The binder covers a largely helical surface of its target, an ABM domain-containing protein from Alteromonadales, where methionines and other greasy side chains lie among glutamines and glutamates. The binder is a nanobody, and residues are numbered sequentially along each chain, not by an antibody scheme. Every structure and binding effect described here is inferred by computation, not observed.

Target sequence: MQVLELVTFKAKAGTSHEKIIELNELVMEKVKEFQGFIYRSLCYQSTNQSWIDVVYWQDEASAKLAQEQFMQSEVCQQLMSVIDVESTQLQHADILLSSCTQESEQSG

Starting nanobody: EVQLVESGGGLVQAGGSLRLSCAASGSIGDIVVMGWYRQAPGKQRVVVASISGRGNIEYSNSVKGRFTISRDNAKNTVYLQMNSLKPEDTAVYYCWLFNDQFKFYWGQGTQVTVSS

This is the structural model for those sequences.
């Protein structure tokens, strides 16, 4: 069962949008290498000044392994320095319908 | 609840060694990552070392070759062996844990002071 990973967080005071986006471009490059990665969108909600990171994984096991690998990465260390870690919320949900996920083309 | 208790800090001369311990207790769950941060006076916290539930280990460049992280799964304890200590290693060292319930926990910190 494919899994949605929804992460919400706020930036530390004084951190620019450009800095958050820049670091998250590095996060994107890292996360795309993880087994089971399908899709990612980083969003910003101006009404409550929250960032929303939407990630699709092939299954729950892939999402959990990716968490472990990301939490130990250098890019995670950089991101933690600019976000309010206490504000971070993470949820998983089963993806039942999606128009944006695509069957992986298989080699061979 | 989960509690983290650090121990083993102290004052040491440059070139010396210290071993930090961090014992986790309570409703820990499965540990995804445990590790150490440090914070020097007037500086931001920086990651020092971490160990994953699978046993994968990472170090910051500033401590590679001098520090060794290890874990005793039976005791839910992580250790940091600090050799060849330098005055720049002076900081409060904090243990942290991220578990399978997506929760972070931090200890109170233990002071390490390295005199020249």
């Amino acid at each position: 069962m494919q899994v949605l990973e929804l992460v919400t967080f706020k930036a530390k005071a004084g951190t620019s949008h450009e800095k958050i986006i820049e670091l998250n471009e590095l996060v994107m490059e890292k996360v795309k290498e993880f087994q089971g990665f399908i899709y990612r969108s980083l969003c910003y909600q101006s009404t409550n000044q929250s960032w929303i990171d939407v990630v699709y994984w092939q299954d729950e096991a892939s999402a959990k392994l990716a968490q472990e690998q990301f939490m130990q990465s250098e890019v995670c260390q950089q991101l933690m320095s600019v976000i309010d870690v206490e504000s971070t919320q993470l949820q998983h949900a089963d993806i039942l319908l999606s128009s944006c996920t695509q069957e992986s083309e298989q080699s061979g | 609840e989960v509690q983290l208790v650090e121990s083993g800090g102290g004052l040491v001369q440059a070139g010396g060694s210290l071993r930090l311990s961090c014992a986790a207790s309570g409703s820990i769950g499965d540990i995804v990552v445990m590790g150490w941060y440090r914070q020097a006076p007037g500086k931001q916290r920086v990651v020092v070392a971490s160990i994953s539930g699978r046993g994968n280990i990472e170090y910051s460049n500033s401590v590679k070759g001098r520090f060794t992280i290890s874990r005793d799964n039976a005791k839910n304890t992580v250790y940091l062996q600090m050799n060849s200590l330098k005055p720049e290693d002076t900081a409060v060292y904090y243990c942290w844990l991220f578990n399978d319930q997506f929760k972070f926990y931090w200890g109170q910190g233990t002071q390490v002071t390295v005199s020249s």

At the outset, the binder's CDR1 and CDR2 loops face the target's Glu68 and Gln72, while aromatic residues of CDR3 reach the target's Met71, Met80, Val85 and Leu90. Each candidate makes one or more edits to the incumbent, the best binder so far, and is compared with it.

What happens if CDR2 changes serine 50 to glutamine, serine 52 to tyrosine, glycine 53 to arginine and asparagine 56 to threonine? The candidate is far less likely to bind, by the model, and cannot be placed reliably. In the incumbent, Ser50 and Asn56 hydrogen-bond to the target's Gln72, and Ser52 to its Glu68. Larger side chains may crowd these short links, though no single edit can be blamed.

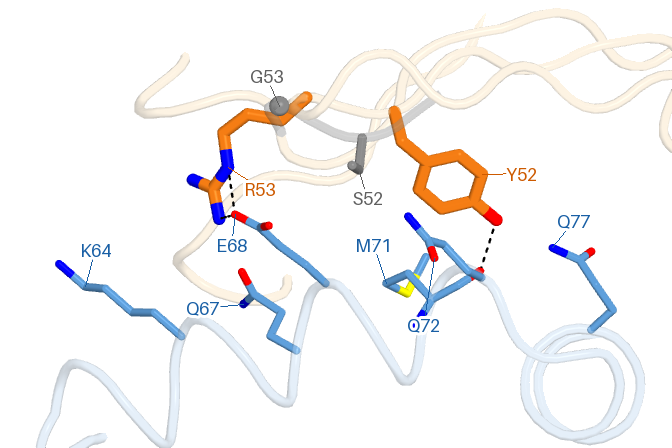
Serine 52 to tyrosine and glycine 53 to arginine near the target's Glu68 and Gln72, with old side chains gray, new ones orange and target residues blue. Each close-up shows one of several predicted models, with close polar atoms joined by dashes; only those that persist from model to model count as bonds in the text.

How about aspartate 30 to glutamate, glycine 53 to serine, glutamate 58 to lysine and lysine 103 to arginine? This candidate comes out far ahead in the prediction and becomes the incumbent. Positions 30 and 53 make no lasting contact, Lys58 rests on the target's Gln72 as the glutamate did, and Arg103 newly grazes the target's Glu86 and Thr88. The binder's Asn56 trades a hydrogen bond to Gln72 for one to Glu68. Added positive charge may suit this acidic target, but the contacts do not single out a cause.

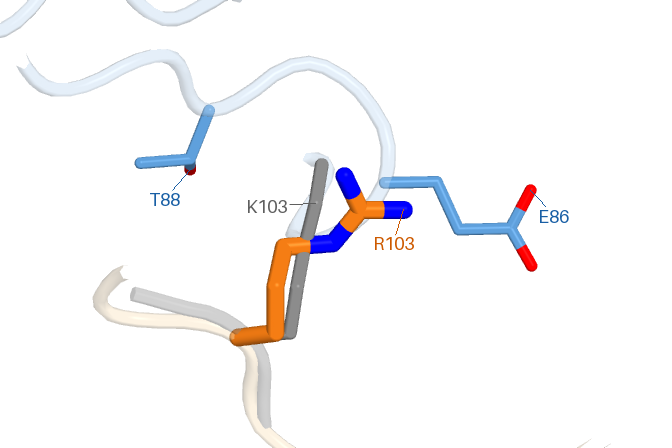
Lysine 103 to arginine beside the target's Glu86 and Thr88, with the old binder laid onto the new pose.

Next, what of valine 32 to leucine, asparagine 56 to tyrosine, phenylalanine 98 to leucine and asparagine 99 to tyrosine? The result scores far below the incumbent, with no dependable bound structure. The edits disturb both Asn56, which bonds to the target's Glu68 and Gln72, and Phe98, whose ring lies against the target's Met71, Cys76 and Met80. Either could matter.

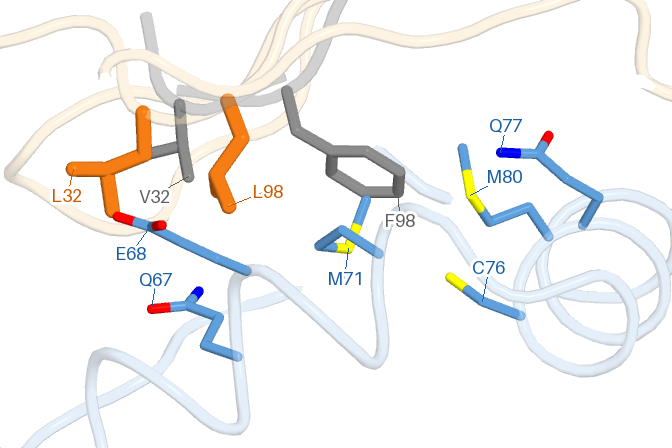
Phenylalanine 98 to leucine and valine 32 to leucine, with the target's Glu68, Met71, Cys76 and Met80.

What does a single methyl group do, in serine 50 to threonine? It is expected to reduce affinity sharply. The hydrogen bond to the target's Gln72 survives, but the binder's Val32 and Val33 lose the target's Met71 as CDR3 contacts rearrange. Perhaps the site has no room for more than serine.

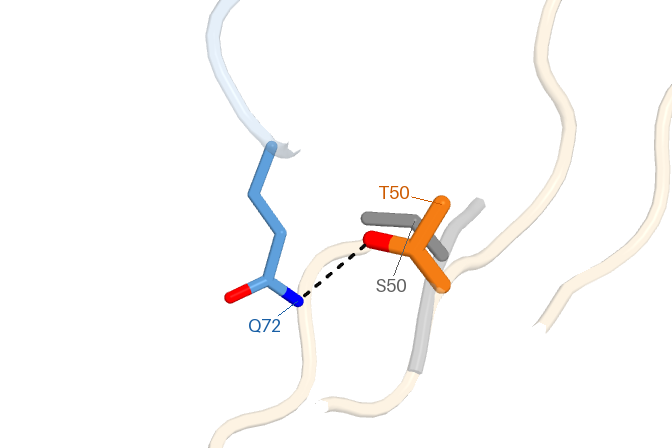
Serine 50 to threonine beside the target's Gln72.

How does the binder fare with valine 32 to leucine, valine 33 to phenylalanine, arginine 54 to serine and lysine 58 to asparagine? It falls far behind in the prediction, and its position is uncertain. The compact valines lie against the target's Met71, where more bulk may not fit, and serine cannot reproduce Arg54's salt bridge to the target's Glu68.

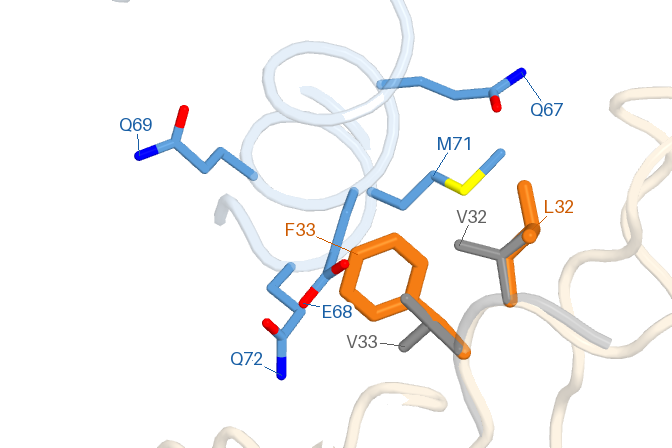
Valine 33 to phenylalanine and valine 32 to leucine near the target's Glu68, Met71 and Gln72, with the variant laid onto the earlier pose.

Suppose the edits are valine 32 to leucine, isoleucine 57 to proline, phenylalanine 98 to leucine and phenylalanine 102 to methionine? Binding becomes much less likely, by the model. Leu98 keeps the target's Met71 but misses Cys76 and Met80, while Met102 gives up the target's Phe70 and Met71. The binder's Ser52 and Asn56 also lose their bonds to Glu68. Staying hydrophobic seems insufficient when the shape changes.

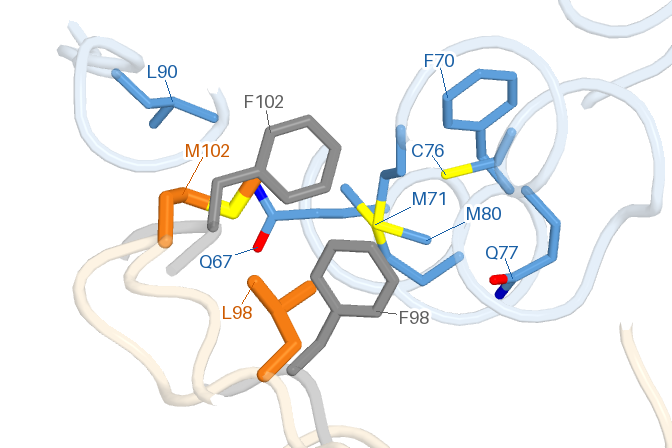
Phenylalanine 102 to methionine and phenylalanine 98 to leucine among the target's Phe70, Met71, Cys76, Met80 and Leu90.

What follows from serine 50 to asparagine, phenylalanine 102 to tyrosine, arginine 103 to asparagine and phenylalanine 104 to tryptophan? The candidate scores far below the incumbent. Asn50 still bonds to the target's Gln72, and Trp104 adds contact with its Met71. Tyr102 forms hydrogen bonds to the target's Glu60 and His92 but leaves Phe70 and Met71, so new polar links may be a poor trade for hydrophobic burial.

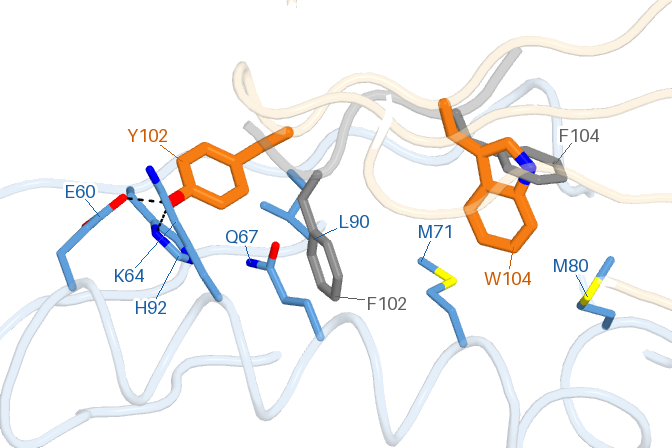
Phenylalanine 102 to tyrosine and phenylalanine 104 to tryptophan near the target's Glu60, Met71, Met80 and His92, with the old binder laid onto the new pose.

And aspartate 100 to threonine alone? This CDR3 edit is expected to enhance affinity, and it joins the incumbent. Aspartate only brushes the target's Gln67, whereas threonine forms a backbone hydrogen bond with it, and the binder's Phe104 gains contact with the target's Gln77. Shedding a negative charge may let the loop settle closer.

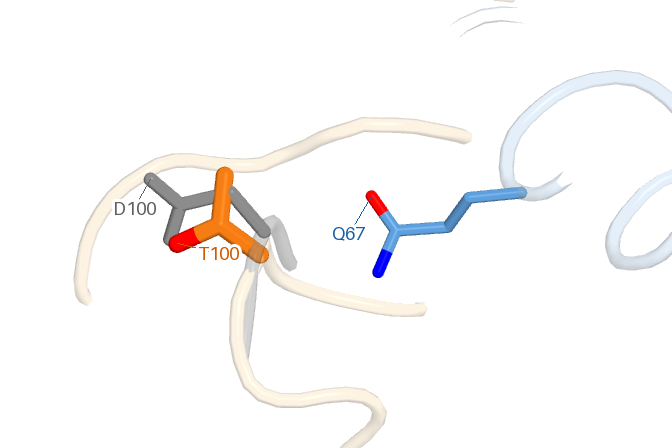
Aspartate 100 to threonine beside the target's Gln67.

Where do valine 33 to tyrosine, serine 50 to asparagine, tryptophan 96 to threonine and phenylalanine 104 to alanine lead? The prediction puts the candidate far behind and finds no trustworthy placement. Trp96 and Phe104 together cover the target's Gln77, Met80 and Val85. Shrinking them probably leaves a gap, while the other edits add bulk near the target's Gln72.

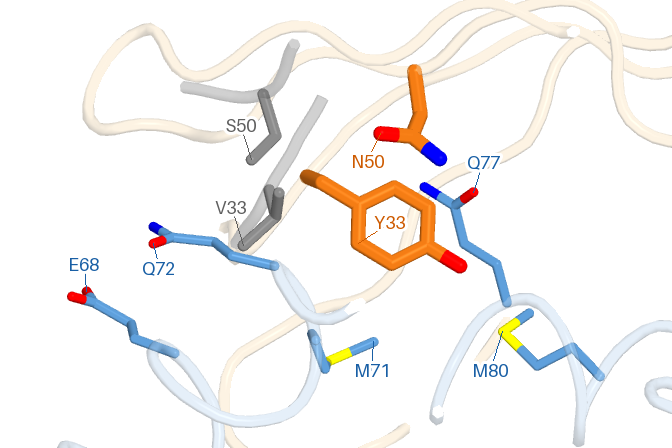
Valine 33 to tyrosine and serine 50 to asparagine near the target's Met71 and Gln72.

What if serine 53 to glycine, lysine 58 to glutamate and threonine 100 to aspartate restore starting residues, alongside phenylalanine 102 to asparagine? Modelled affinity drops steeply, and the binder shifts. Phe102 had nestled among the target's Phe70, Met71, Cys76, Met80, Thr88 and Leu90. Asparagine keeps only Leu90 of these and bonds to Gln67, while position 100 loses its bond there. The reversals may share responsibility.

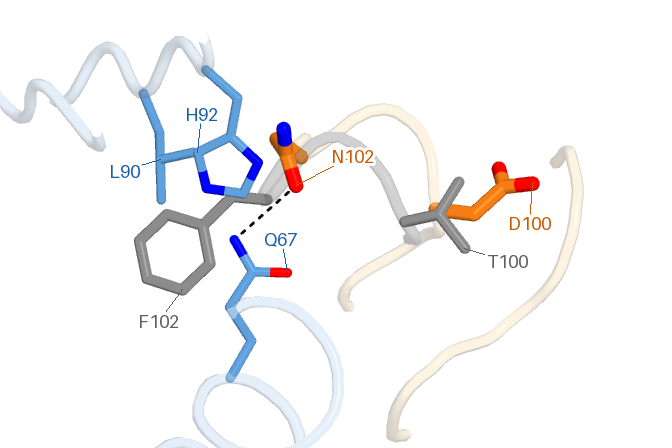
Phenylalanine 102 to asparagine and threonine 100 to aspartate near the target's Gln67, Leu90 and His92, with the old binder laid onto the new pose.

What about phenylalanine 102 to isoleucine by itself? The candidate scores below the incumbent. Isoleucine holds the target's Met71, Thr88 and Leu90 and picks up Val7, but loses Phe70, Cys76 and Met80. A branched chain apparently fills this hydrophobic pocket less fully than a flat ring.

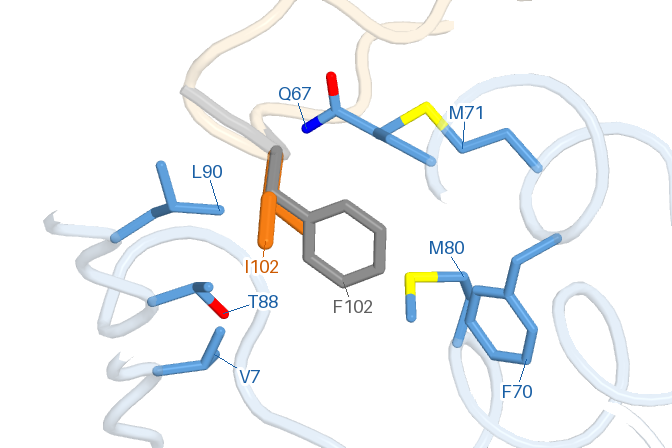
Phenylalanine 102 to isoleucine among the target's Val7, Phe70, Met71, Met80 and Leu90.

How do isoleucine 51 to threonine, serine 52 to isoleucine, phenylalanine 102 to leucine and arginine 103 to tyrosine work together? They make binding far less likely, by the model. Ile52 has no hydroxyl to offer the target's Glu68, Leu102 loses the target's Phe70, Met71 and Met80, and Tyr103 lacks the hydrogen bond that Arg103 now makes to the backbone of the target's Glu86.

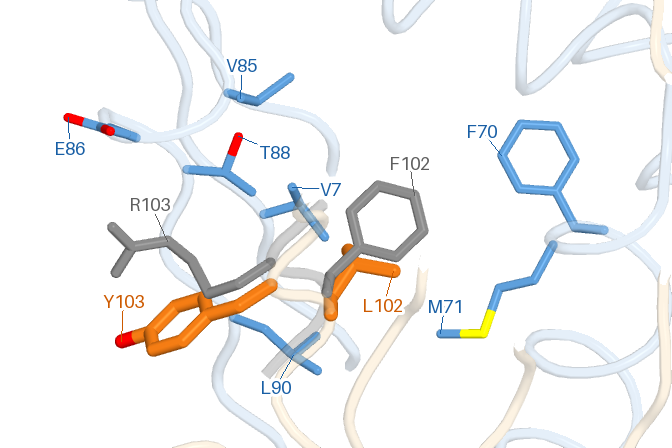
Phenylalanine 102 to leucine and arginine 103 to tyrosine near the target's Phe70, Met71, Glu86 and Leu90.

With the target's Glu68 nearby, what does serine 52 to lysine do? It is expected to reduce affinity greatly, and no convincing complex emerges. Opposite charges attract, but serine already bonds to Glu68 at close range, and the much longer lysine probably has nowhere to go.

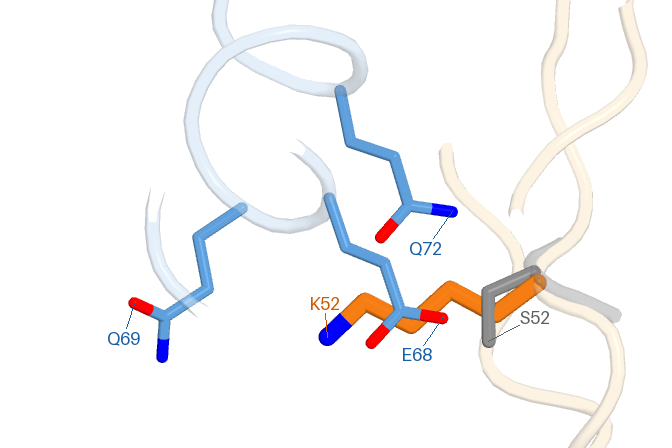
Serine 52 to lysine near the target's Glu68, Gln69 and Gln72.

What is the effect of phenylalanine 98 to glutamate? The candidate lands far behind in the prediction. Glutamate bonds to the target's Gln67 and still meets Met71, but abandons Cys76 and Met80, and the binder's Thr100 loses its own bond to Gln67. A carboxylate is likely a costly substitute for a ring among these sulfur-bearing, nonpolar side chains.

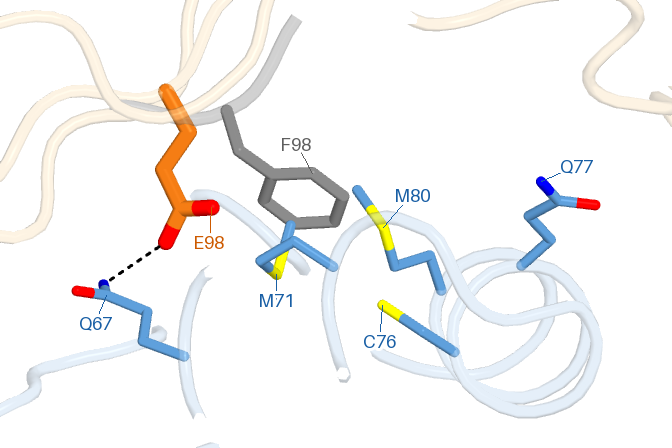
Phenylalanine 98 to glutamate with the target's Gln67, Met71, Cys76 and Met80.

How is serine 50 to aspartate received? It scores far below the incumbent, although it keeps the hydrogen bond to the target's Gln72 and presses against that residue. The binder's Phe104 loses the target's Gln77, which explains little. As with threonine, extra size may be the trouble, here compounded by charge.

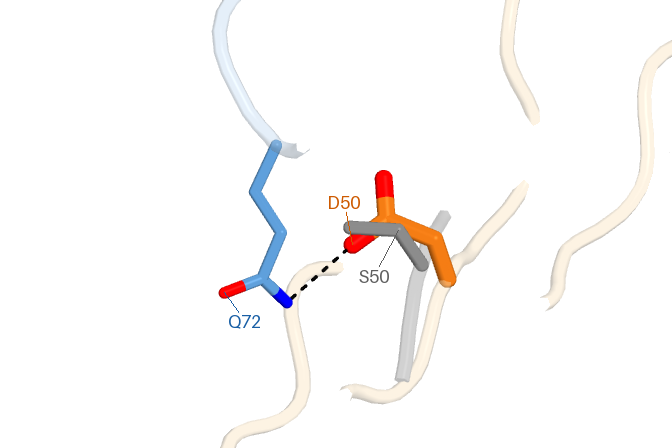
Serine 50 to aspartate beside the target's Gln72.

What comes of isoleucine 51 to threonine, arginine 54 to leucine, threonine 100 to leucine and phenylalanine 104 to leucine? Predicted affinity falls a long way. Leu100 preserves the backbone bond to the target's Gln67, but Leu104 reaches only Val85, losing the target's Gln77 and Met80. The binder's Arg103 and Trp106 lose contacts too, suggesting that this edge of the interface loosens.

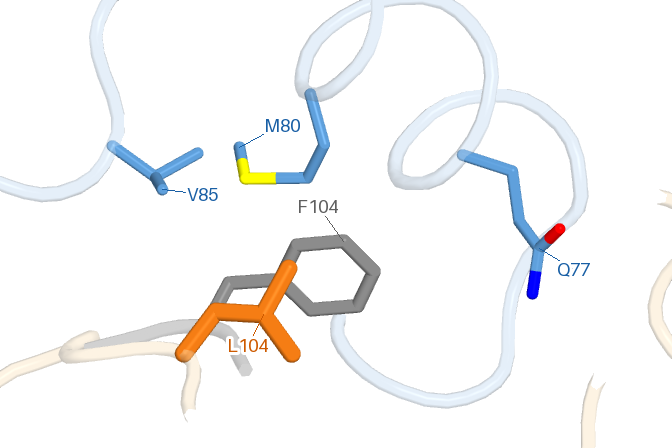
Phenylalanine 104 to leucine near the target's Gln77, Met80 and Val85.

Now, what of valine 32 to alanine, isoleucine 51 to phenylalanine, phenylalanine 98 to isoleucine and threonine 100 to serine? By the model, this candidate is much less likely to bind. Ala32 loses the target's Glu68, Ile98 retains only the target's Met71, and Ser100 no longer bonds to Gln67. The smaller side chains plausibly thin the interface in several places at once.

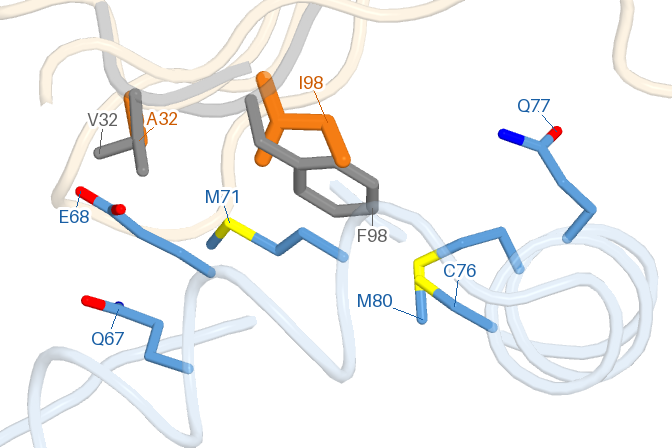
Phenylalanine 98 to isoleucine and valine 32 to alanine near the target's Glu68, Met71, Cys76 and Met80.

Does phenylalanine 98 to tryptophan make a difference? The prediction is about level, so the incumbent stays. Tryptophan keeps the target's Met71, Cys76 and Met80 and adds Val85, but the binder's Phe102 slips off Phe70 and Met80. The larger ring seems to gain roughly what it costs its neighbors.

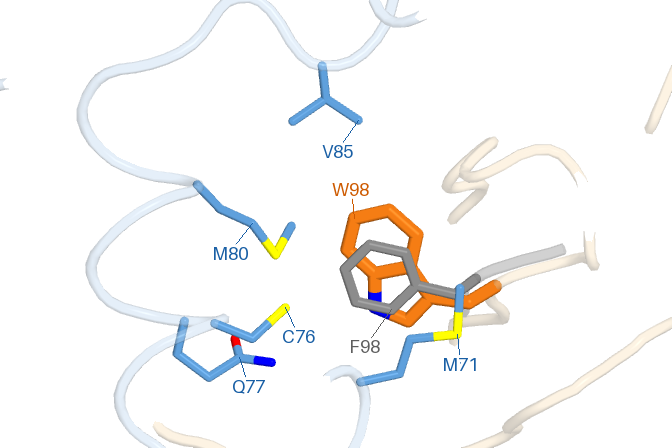
Phenylalanine 98 to tryptophan among the target's Met71, Cys76, Met80 and Val85.

What does a hydroxyl change, in phenylalanine 104 to tyrosine? The candidate comes out ahead in the prediction and takes over as incumbent. The ring still lies against the target's Gln77, Met80 and Val85, and the residue now hydrogen-bonds to Gln77. The likely advantage is a polar link added without giving up hydrophobic contact.

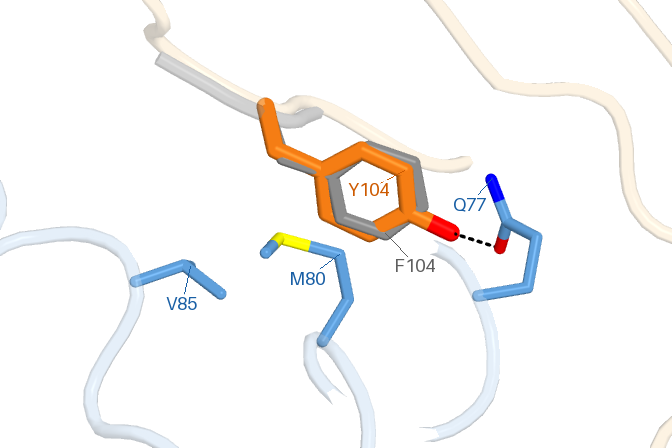
Phenylalanine 104 to tyrosine with the target's Gln77, Met80 and Val85.

That candidate is the best overall, scoring far above the start with a confidently predicted interface. It carries aspartate 30 to glutamate, glycine 53 to serine, glutamate 58 to lysine, aspartate 100 to threonine, lysine 103 to arginine and phenylalanine 104 to tyrosine.

Final nanobody: EVQLVESGGGLVQAGGSLRLSCAASGSIGEIVVMGWYRQAPGKQRVVVASISSRGNIKYSNSVKGRFTISRDNAKNTVYLQMNSLKPEDTAVYYCWLFNTQFRYYWGQGTQVTVSS

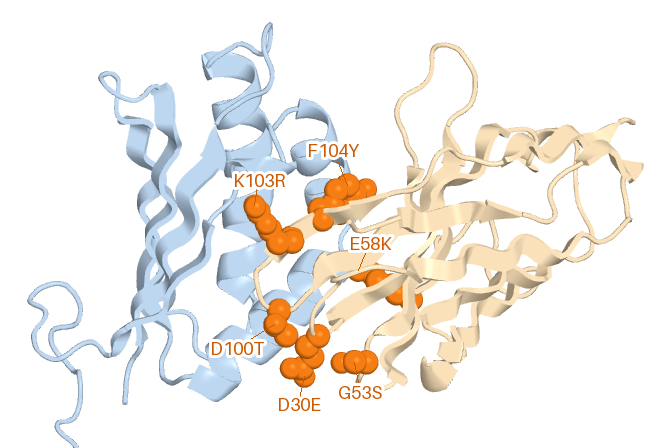
The whole final complex, with the target pale blue, the binder pale orange and side chains that differ from the start as orange spheres.

For this target, the predictions favor aromatic CDR3 side chains over the hydrophobic patch around its Phe70, Met71, Cys76, Met80, Val85 and Leu90. In the binder, that means phenylalanine or tryptophan at 98, phenylalanine at 102 and tyrosine at 104, where it can also bond to the target's Gln77. Facing the target's Glu68 and Gln72, they favor small hydrogen-bonding serines at 50 and 52, flanked by the compact valines at 32 and 33. Threonine is preferred to aspartate at 100, while the support for Lys58 and Arg103 comes only from grouped edits.

The predictions argue against enlarging either serine, replacing the rings with aliphatic or charged side chains, and accepting a new hydrogen bond at the price of hydrophobic contact.